Engineer: The target is a lipocalin-like domain-containing protein from Planctomycetia: MAIYVGIWKINEDDQYATYEFGPNEDRVGVVRVAKEDGSTEVITEVPDDEKRAYSPCARRKLLLHWRKQEFPDKTCFAS

The starting antibody Fv, numbered sequentially along each chain: VH: QVQLQQSGAELVKPGASVKLSCKASGYTFTFRKMYWVKQRPGQGLEWIGEIAPEDGKTNFNEKFKSKATLTVDKSSSTAYMQLSSLTSEDSAVYYCTRGPSIPYWGQGTLVTVSA VL: DIQMTQSPASLSVSVGETVTITCRASENIGGFLAWYQQKQGKSPQLLVYAADYLFDGVPSRFSGSGSGTQYSLKINSLQSEDFGSYYCQHRYDSTITFGGGTKLEIK

Predicted structure:
């Protein structure tokens, strides 16, 4: 099953990097990653995503970036 | 630092056209859509339309479909909006702003349509 | 189309007061609401995204709240630099809708 999730940084401070994520820029949820330990919190799911298809992908990708100590302006998950 | 630098004020006559520019820096221009917003003096904010720099695809507020044309130049990281058939109702400040959540705005370009 | 009804349209207050501005959506918008501040002669600046998350650099005296169709921006202990106009904004698909604005004036 092919899925694309765009991931765009909206905010960043000493404690968190916060991203919007979704199938395109017009349908986005919000997730943040804690800089301390790489934990992620889904703040808002992508609209009309009853199956929650997008947030696990965004969380996985952001954890991989955190392990490299990076917080890119834009990234994506594609499978 | 993300910056959106807009072109200078325009004084134009009714019936003419004007082309406004918005030069982006501090990020990869093709990563985010650019949005345009109108604000008449003493009035609120009104969305005009958007353009995706990667492929030039646009969407418009229906009210502005025949008024505004949006383009980009990827090589200069610049977005453009042309306003046609100007009337006094087009006298406003026009902003460019970057999505998706629209955290960054240009400084605005004042367009004054005067006979 | 979703319509955003913002209230009050204007408010006259003193430094140090606490103010609340509300925005009502014509249907459930699921927390996809932002708040902007516009000082006279300046471009709008993002204050709050996702209903209640502060954008970087925004003072903690600002807070957003709400869900469903009802949302609020609260400013505790108003400062002189907070006077200006405030707008709520919702975006879904390619459609962007702003509230009508709230002008915050010195009493």
């Amino acid at each position: 099953m092919a899925i694309y999730v765009g991931i765009w940084k909206i905010n960043e401070d000493d404690q968190y990097a916060t991203y919007e994520f979704g199938p395109n820029e017009d349908r986005v949820g919000v997730v943040r990653v804690a800089k301390e330990d790489g934990s992620t919190e889904v703040i808002t799911e992508v609209p009309d995503d009853e199956k929650r298809a997008y947030s696990p992908c965004a969380r996985r990708k952001l954890l991989l970036h955190w392990r490299k100590q990076e917080f890119p302006d834009k990234t994506c998950f594609a499978s | 630092q993300v910056q959106l630098q807009q072109s200078g004020a325009e004084l134009v006559k009714p019936g003419a056209s004007v082309k406004l520019s918005c030069k982006a820096s501090g990020y990869t221009f093709t990563f985010r859509k650019m949005y345009w917003v109108k604000q008449r003096p003493g009035q609120g904010l009104e969305w005009i339309g958007e353009i995706a720099p990667e492929d030039g695809k646009t969407n418009f507020n229906e009210k502005f479909k025949s008024k505004a044309t949006l383009t980009v130049d990827k090589s200069s990281s610049t977005a453009y909006m042309q306003l046609s058939s100007l009337t006094s109702e087009d006298s406003a400040v026009y902003y460019c702003t970057r999505g998706p959540s629209i955290p960054y705005w240009g400084q605005g370009t004042l367009v004054t349509v005067s006979a | 189309d979703i319509q955003m009804t913002q209230s009050p349209a204007s408010l006259s207050v003193s430094v140090g007061e606490t103010v609340t501005i509300t925005c009502r959506a014509s249907e459930n918008i699921g927390g996809f609401l932002a708040w902007y501040q516009q000082k006279q002669g300046k471009s709008p600046q993002l204050l709050v995204y996702a209903a209640d998350y502060l954008f970087d650099g925004v003072p903690s005296r600002f807070s957003g709240s709400g869900s469903g169709t009802q949302y609020s921006l609260k400013i505790n202990s108003l400062q002189s630099e907070d006077f200006g106009s405030y707008y709520c904004q919702h975006r879904y698909d390619s459609t962007i809708t702003f509230g009508g604005g709230t002008k915050l004036e010195i009493k």

Analyst: All structures and binding effects here come from computation rather than measurement.

Engineer: Is predicted binding worse or better with VL Phe32His?

Analyst: Neither; it's about unchanged. In CDR-L1, phenylalanine rests against the target's Thr44 and Pro47. Histidine keeps Pro47 and hydrogen-bonds to the backbone of Val28 and Glu45, perhaps trading packing for polar contacts of similar worth. The starting design remains the incumbent.

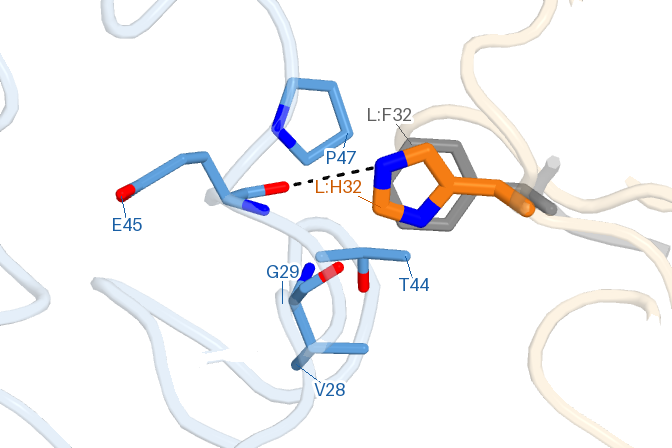
VL Phe32His beside target Val28, Thr44, Glu45 and Pro47, with the old side chain gray, the new one orange and target residues blue. In every panel, a dashed line is a polar contact in that particular model; the discussion ignores those that don't recur across predictions.

Engineer: Is VL Asp93Gly a predicted upgrade or downgrade?

Analyst: A downgrade. This CDR-L3 aspartate shares a backbone-to-backbone hydrogen bond with the target's Asp26, despite their like charges. Glycine removes the charge but only grazes Asp26. Its flexibility may loosen the loop that positions the bond.

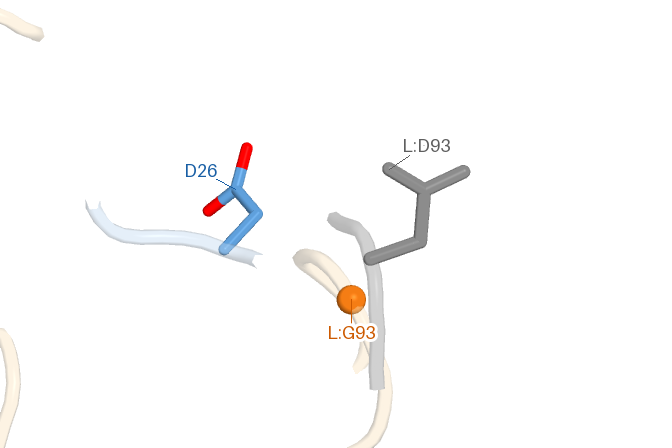
VL Asp93Gly beside target Asp26.

Engineer: Is VH Ser101Asn/VL Ser94Gly bad news for modelled binding?

Analyst: Yes, very bad: no reliable complex emerges. VH Ser101, in CDR-H3, lies against the target's Ile10 and hydrogen-bonds to Glu20 through both backbone and side chain. VL Ser94, in CDR-L3, hydrogen-bonds to the target's Asp26. The swaps come together, so I can't assign the blame.

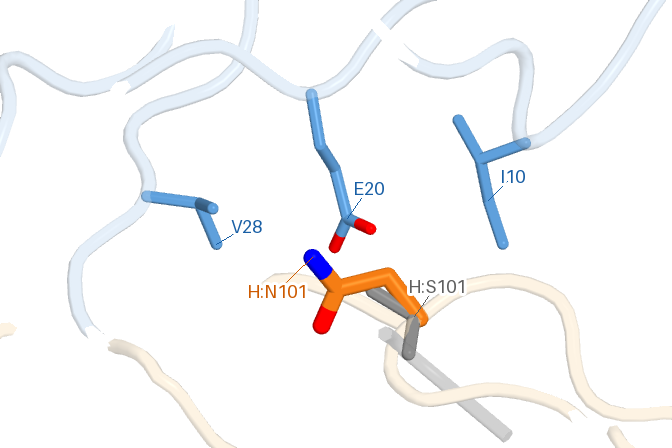
VH Ser101Asn, laid onto the earlier design's pose, near target Ile10, Glu20 and Val28.

Engineer: True or false: VH Phe31Asp would outperform the incumbent in predicted binding.

Analyst: True, and it becomes the new incumbent. Both residues at this CDR-H1 position make a backbone hydrogen bond to the target's Trp8 and lean on Lys74. An acid may suit that lysine better than a ring does, but it also sits near the target's negative Asp73, so the contacts don't fully explain the gain.

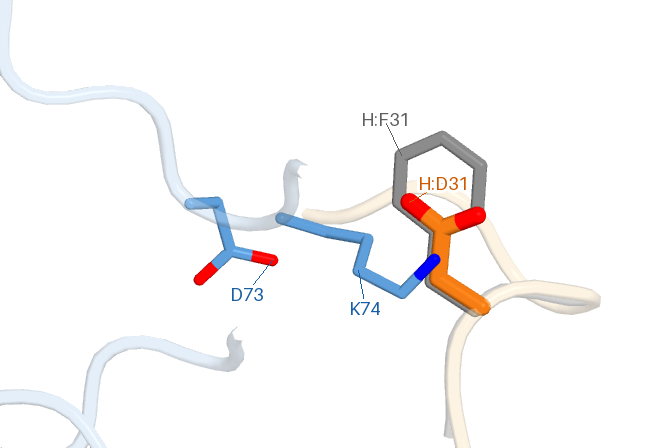
VH Phe31Asp beside target Asp73 and Lys74.

Engineer: Is modelled binding worse or better with VH Pro103Val?

Analyst: Better, so valine carries forward. In the incumbent, this CDR-H3 proline has no consistent contact with the target, and valine just brushes the target's Ile10. That is little to account for a gain; replacing the rigid proline might let the loop settle differently.

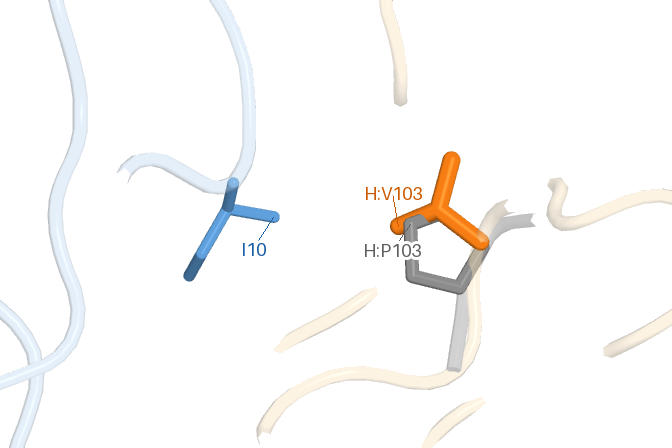
VH Pro103Val beside target Ile10.

Engineer: Do the predictions make VH Gly99Arg an upgrade or a downgrade?

Analyst: Neither; it's a sideways move, and glycine stays. It scarcely reaches the target's Glu25 from CDR-H3. Arginine presses against Glu25, hydrogen-bonds to its backbone and forms a salt bridge with Asp26, while VL Arg91 gains one with the target's Glu20. The cost of ordering and dehydrating charged side chains may cancel the benefit.

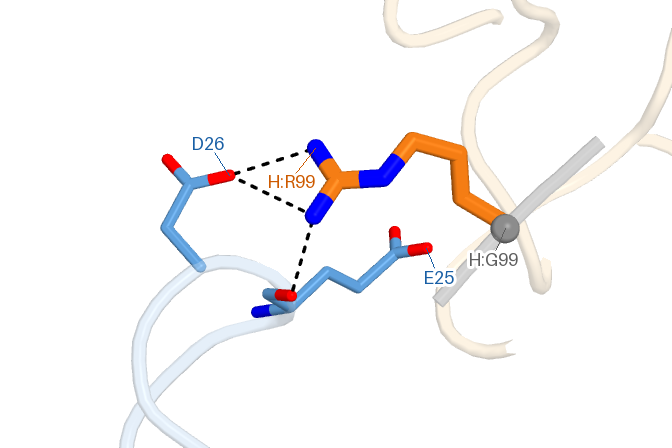
VH Gly99Arg beside target Glu25 and Asp26.

Engineer: Is VL Arg91Tyr bad news for predicted binding?

Analyst: Yes, it's far worse, with no dependable binding arrangement. This CDR-L3 arginine hydrogen-bonds to the backbone of the target's Glu25, in an acidic neighbourhood. A stiff, neutral ring probably matches neither its reach nor its charge.

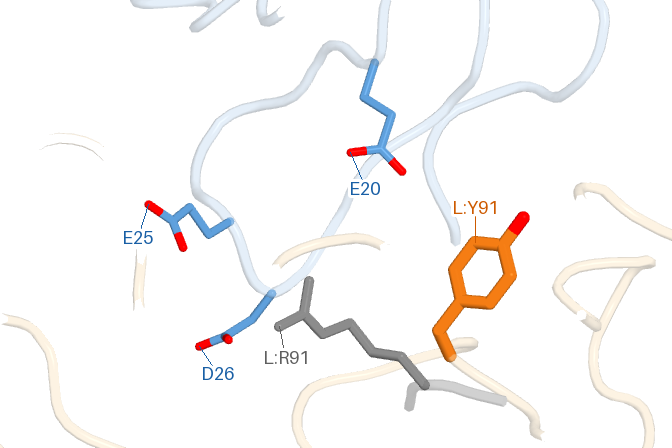
VL Arg91Tyr near target Glu20, Glu25 and Asp26.

Engineer: True or false: VL Tyr53Asn/Phe55Trp would beat the incumbent in the modelling.

Analyst: False, it would fall far short. In CDR-L2, Tyr53 covers the target's Ile43, which asparagine hardly reaches. Trp55 adds the target's Ile10 to phenylalanine's contact with Asn11, but VL Tyr49 and Asp56 lose their hydrogen bonds to Asn11. Either swap could be disturbing that network.

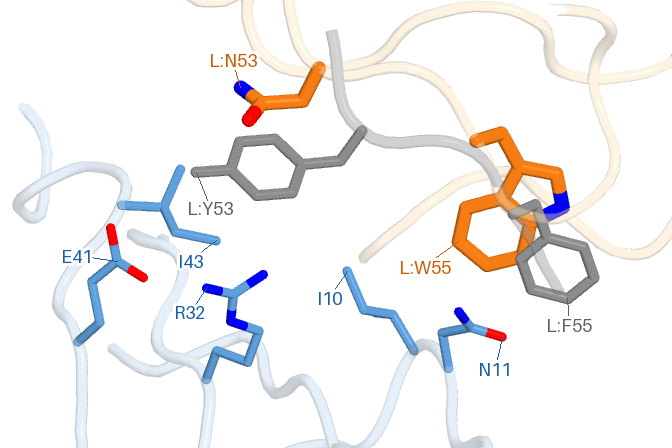
VL Tyr53Asn/Phe55Trp near target Ile10, Asn11 and Ile43.

Engineer: Is computed binding worse or better with VH Ser101Arg?

Analyst: Much worse, and its placement on the target becomes uncertain. A positive charge near the target's Glu20 sounds attractive, but serine already hydrogen-bonds there while tucked against Ile10. I suspect arginine has no room.

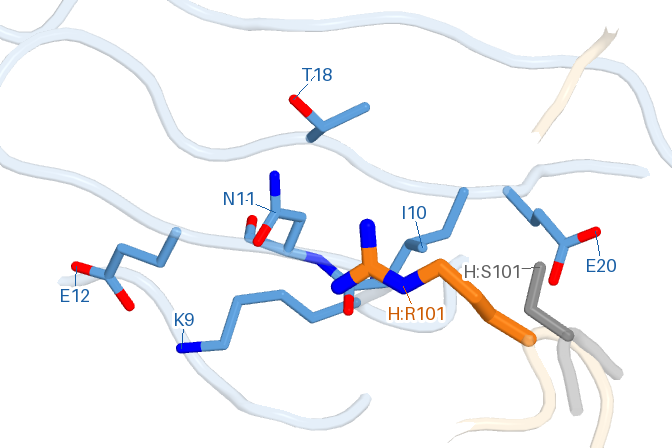
VH Ser101Arg, laid onto the earlier design's pose, near target Ile10, Thr18 and Glu20.

Engineer: Is VH Asp31Glu/Arg98Tyr an expected upgrade or downgrade?

Analyst: A steep downgrade, without a credible complex. Glutamate lengthens the side chain beside the target's Lys74, while tyrosine removes the charge that lets Arg98, in CDR-H3, form a salt bridge with the target's Asp73. Losing that bridge is a plausible cause, but neither swap is isolated.

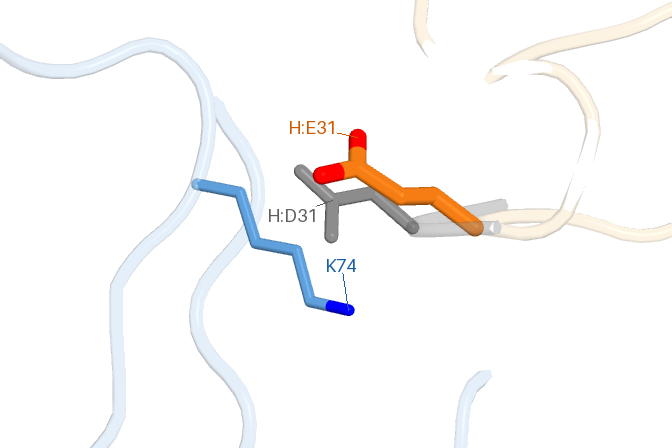
VH Asp31Glu beside target Lys74.

Engineer: Is VH Ser101Leu/VL Tyr49Arg bad news in the predictions?

Analyst: Yes, severely, and the binding geometry is unresolved. Leucine lacks serine's hydroxyl for the target's Glu20. VL Tyr49, a framework residue, spreads over the target's Ile10, Asn11 and Thr18 and hydrogen-bonds to Asn11, which arginine may struggle to copy. Either swap could be enough.

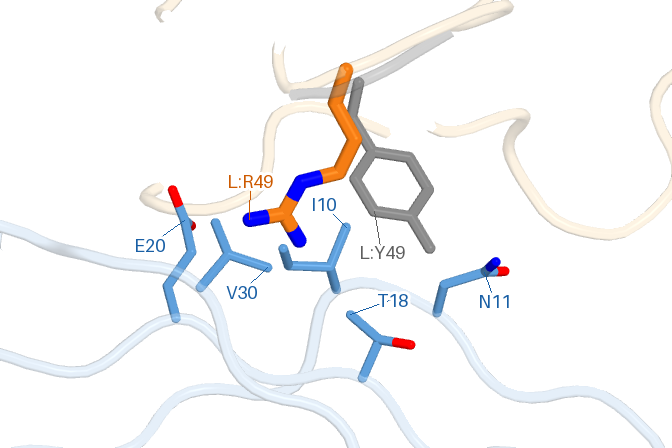
VL Tyr49Arg, laid onto the earlier design's pose, near target Ile10, Asn11 and Thr18.

Engineer: True or false: VL Ser94Thr would outperform the incumbent in modelled binding.

Analyst: False, the two would roughly tie, so serine stays. In the incumbent it only skims the target's Asp26. Threonine, with its extra methyl, sits more closely against that residue, apparently to little effect.

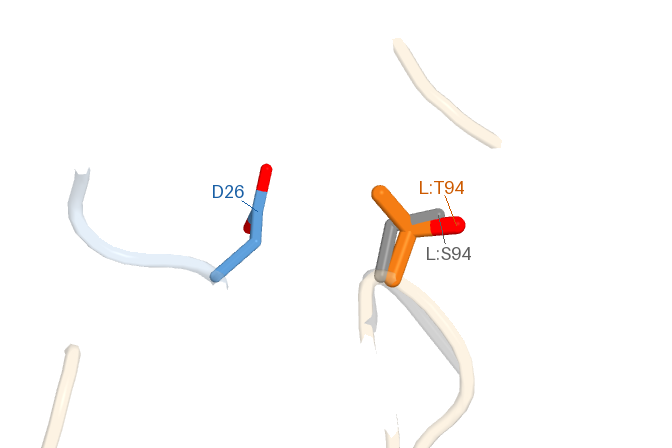
VL Ser94Thr beside target Asp26.

Engineer: Is predicted binding worse or better with VL Tyr53Arg?

Analyst: Worse. Arginine keeps the contact with the target's Ile43 and adds a salt bridge to Glu41, but approaches the target's positive Arg32. VL Tyr49 also loses its hold on Asn11, as in the step containing Tyr53Asn. The ring at 53 may help support its neighbour.

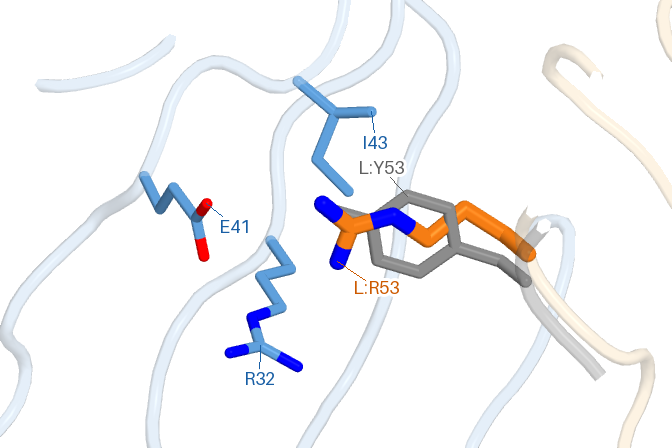
VL Tyr53Arg near target Arg32, Glu41 and Ile43.

Engineer: Is VH Ser101Phe a computed upgrade or downgrade?

Analyst: A major downgrade, with no trustworthy fit to the target. Phenylalanine might seem to suit the target's hydrophobic Ile10, but it gives up the hydroxyl that bonds to Glu20. Every replacement so far is larger than serine, which suggests a tight space.

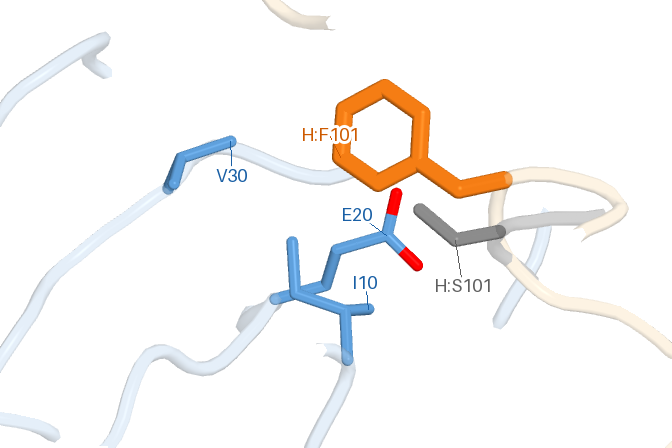
VH Ser101Phe near target Ile10, Glu20 and Val30.

Engineer: Is VL Phe32His/Ser94Lys bad news for predicted binding?

Analyst: No, it's good news, and both swaps join the incumbent. His32 hydrogen-bonds to the backbone of the target's Val28 and Glu45, this time keeping both Thr44 and Pro47. Lys94 lies against the target's Asp26, where positive charge should be welcome, though it forms no salt bridge and VH Lys33 loses its own. VL Tyr92 also gains contact with Pro47. Histidine alone tied in an earlier design and lysine never appears alone, so the credit belongs to the pair.

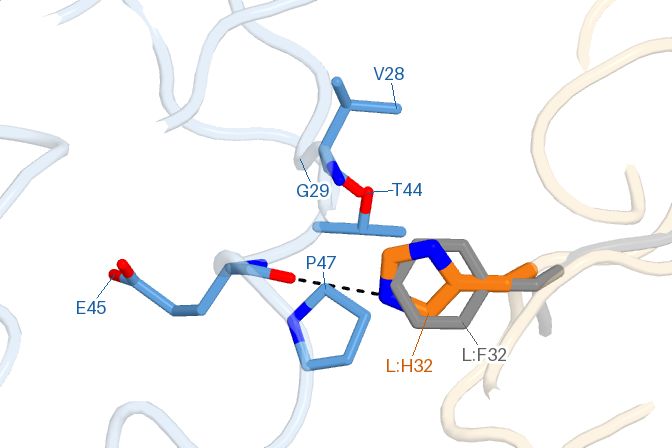
VL Phe32His beside target Val28, Thr44, Glu45 and Pro47.

Engineer: True or false: VL Tyr49Asn would outdo the incumbent in computed binding.

Analyst: False, it would trail by a wide margin. Tyrosine's packing on the target's Ile10, Asn11 and Thr18 and its hydrogen bond to Asn11 give way to faint contacts with Ile10, Glu20 and Val30. VL Asp56 loses its backbone bond to Asn11 too. Asparagine is probably too small, and regaining the salt bridge from VH Lys33 to the target's Asp26 doesn't compensate.

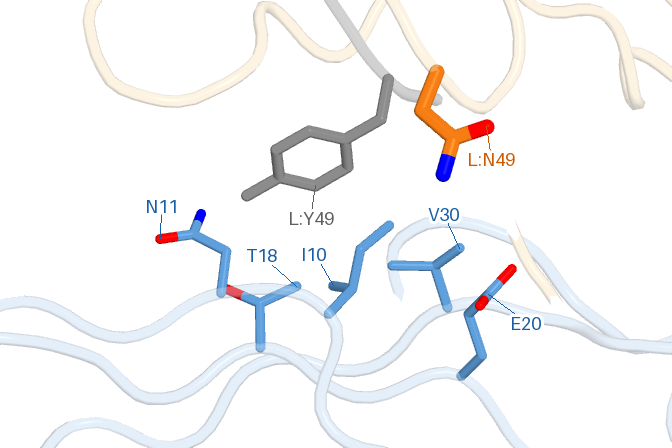
VL Tyr49Asn near target Ile10, Asn11, Thr18, Glu20 and Val30.

Engineer: Is modelled binding worse or better with VH Pro100Gly?

Analyst: Far worse. This CDR-H3 proline nestles against the target's Trp8, Glu20 and Glu25. Glycine loses Trp8 and only grazes the glutamates. VH Lys33 and VL Arg91 pick up salt bridges, but these apparently can't replace the ring's packing and stiffness.

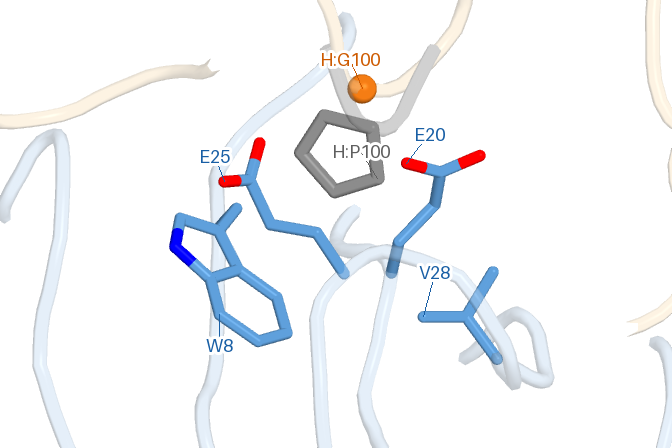
VH Pro100Gly near target Trp8, Glu20 and Glu25.

Engineer: Is VH Lys33Pro a predicted upgrade or downgrade?

Analyst: Neither; it's about level, so lysine stays. Proline keeps this CDR-H1 position against the target's Glu25 but loses the backbone hydrogen bond, and VH Pro100 slips off Glu20. The contacts don't show why those losses cost so little.

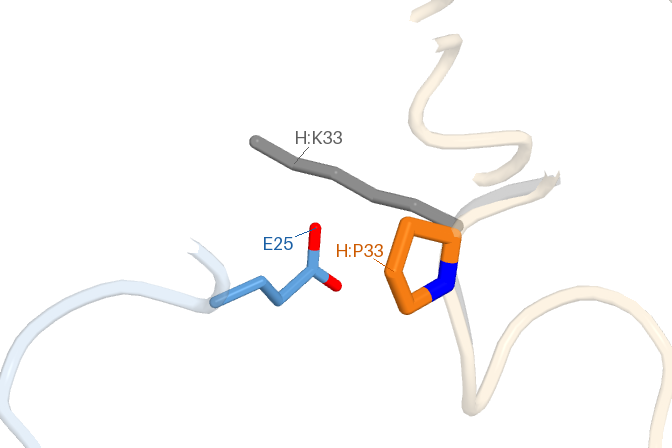
VH Lys33Pro beside target Glu25.

Engineer: Which design is best overall?

Analyst: The one carrying VH Phe31Asp/Pro103Val and VL Phe32His/Ser94Lys. It is predicted to bind far better than the start, with a confidently modelled interface: VH: QVQLQQSGAELVKPGASVKLSCKASGYTFTDRKMYWVKQRPGQGLEWIGEIAPEDGKTNFNEKFKSKATLTVDKSSSTAYMQLSSLTSEDSAVYYCTRGPSIVYWGQGTLVTVSA VL: DIQMTQSPASLSVSVGETVTITCRASENIGGHLAWYQQKQGKSPQLLVYAADYLFDGVPSRFSGSGSGTQYSLKINSLQSEDFGSYYCQHRYDKTITFGGGTKLEIK

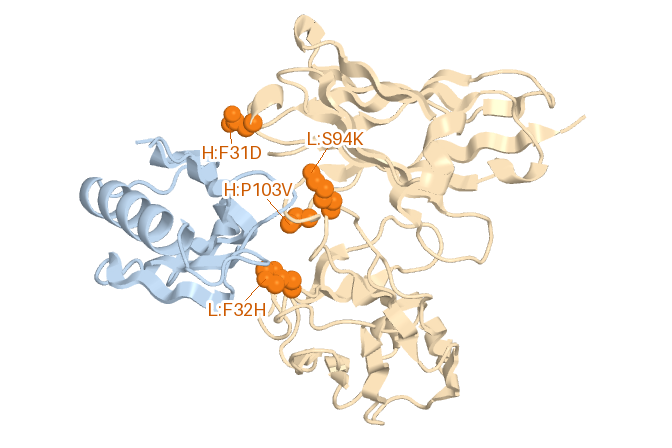
The whole final complex, with the target pale blue, the binder pale orange and side chains that differ from the start as orange spheres.

Engineer: What does this target want from a binder?

Analyst: The predictions favor a close fit against its strands at Trp8, Ile10, Asn11 and Glu20. That means a compact proline at VH 100, a small hydroxyl-bearing serine at VH 101, and tyrosine rings at VL 49 and at VL 53, over Ile43. Near the target's Asp73 and Lys74, they favor aspartate at VH 31, with VH Arg32 retained throughout as a partner for Asp73. Valine does better than proline at VH 103.

Around the acidic Glu25 and Asp26 loop, they favor keeping VL Arg91 and Asp93, and pairing VL Lys94 with VL His32, which bonds to the target's backbone. VH 33 and VH 99 look more tolerant. They discourage bulk at VH 101, glycine at VH 100 or VL 93, and swaps that disturb the bonds to Asn11. Extra salt bridges are no guarantee of better predicted binding, especially when packing is lost along the way.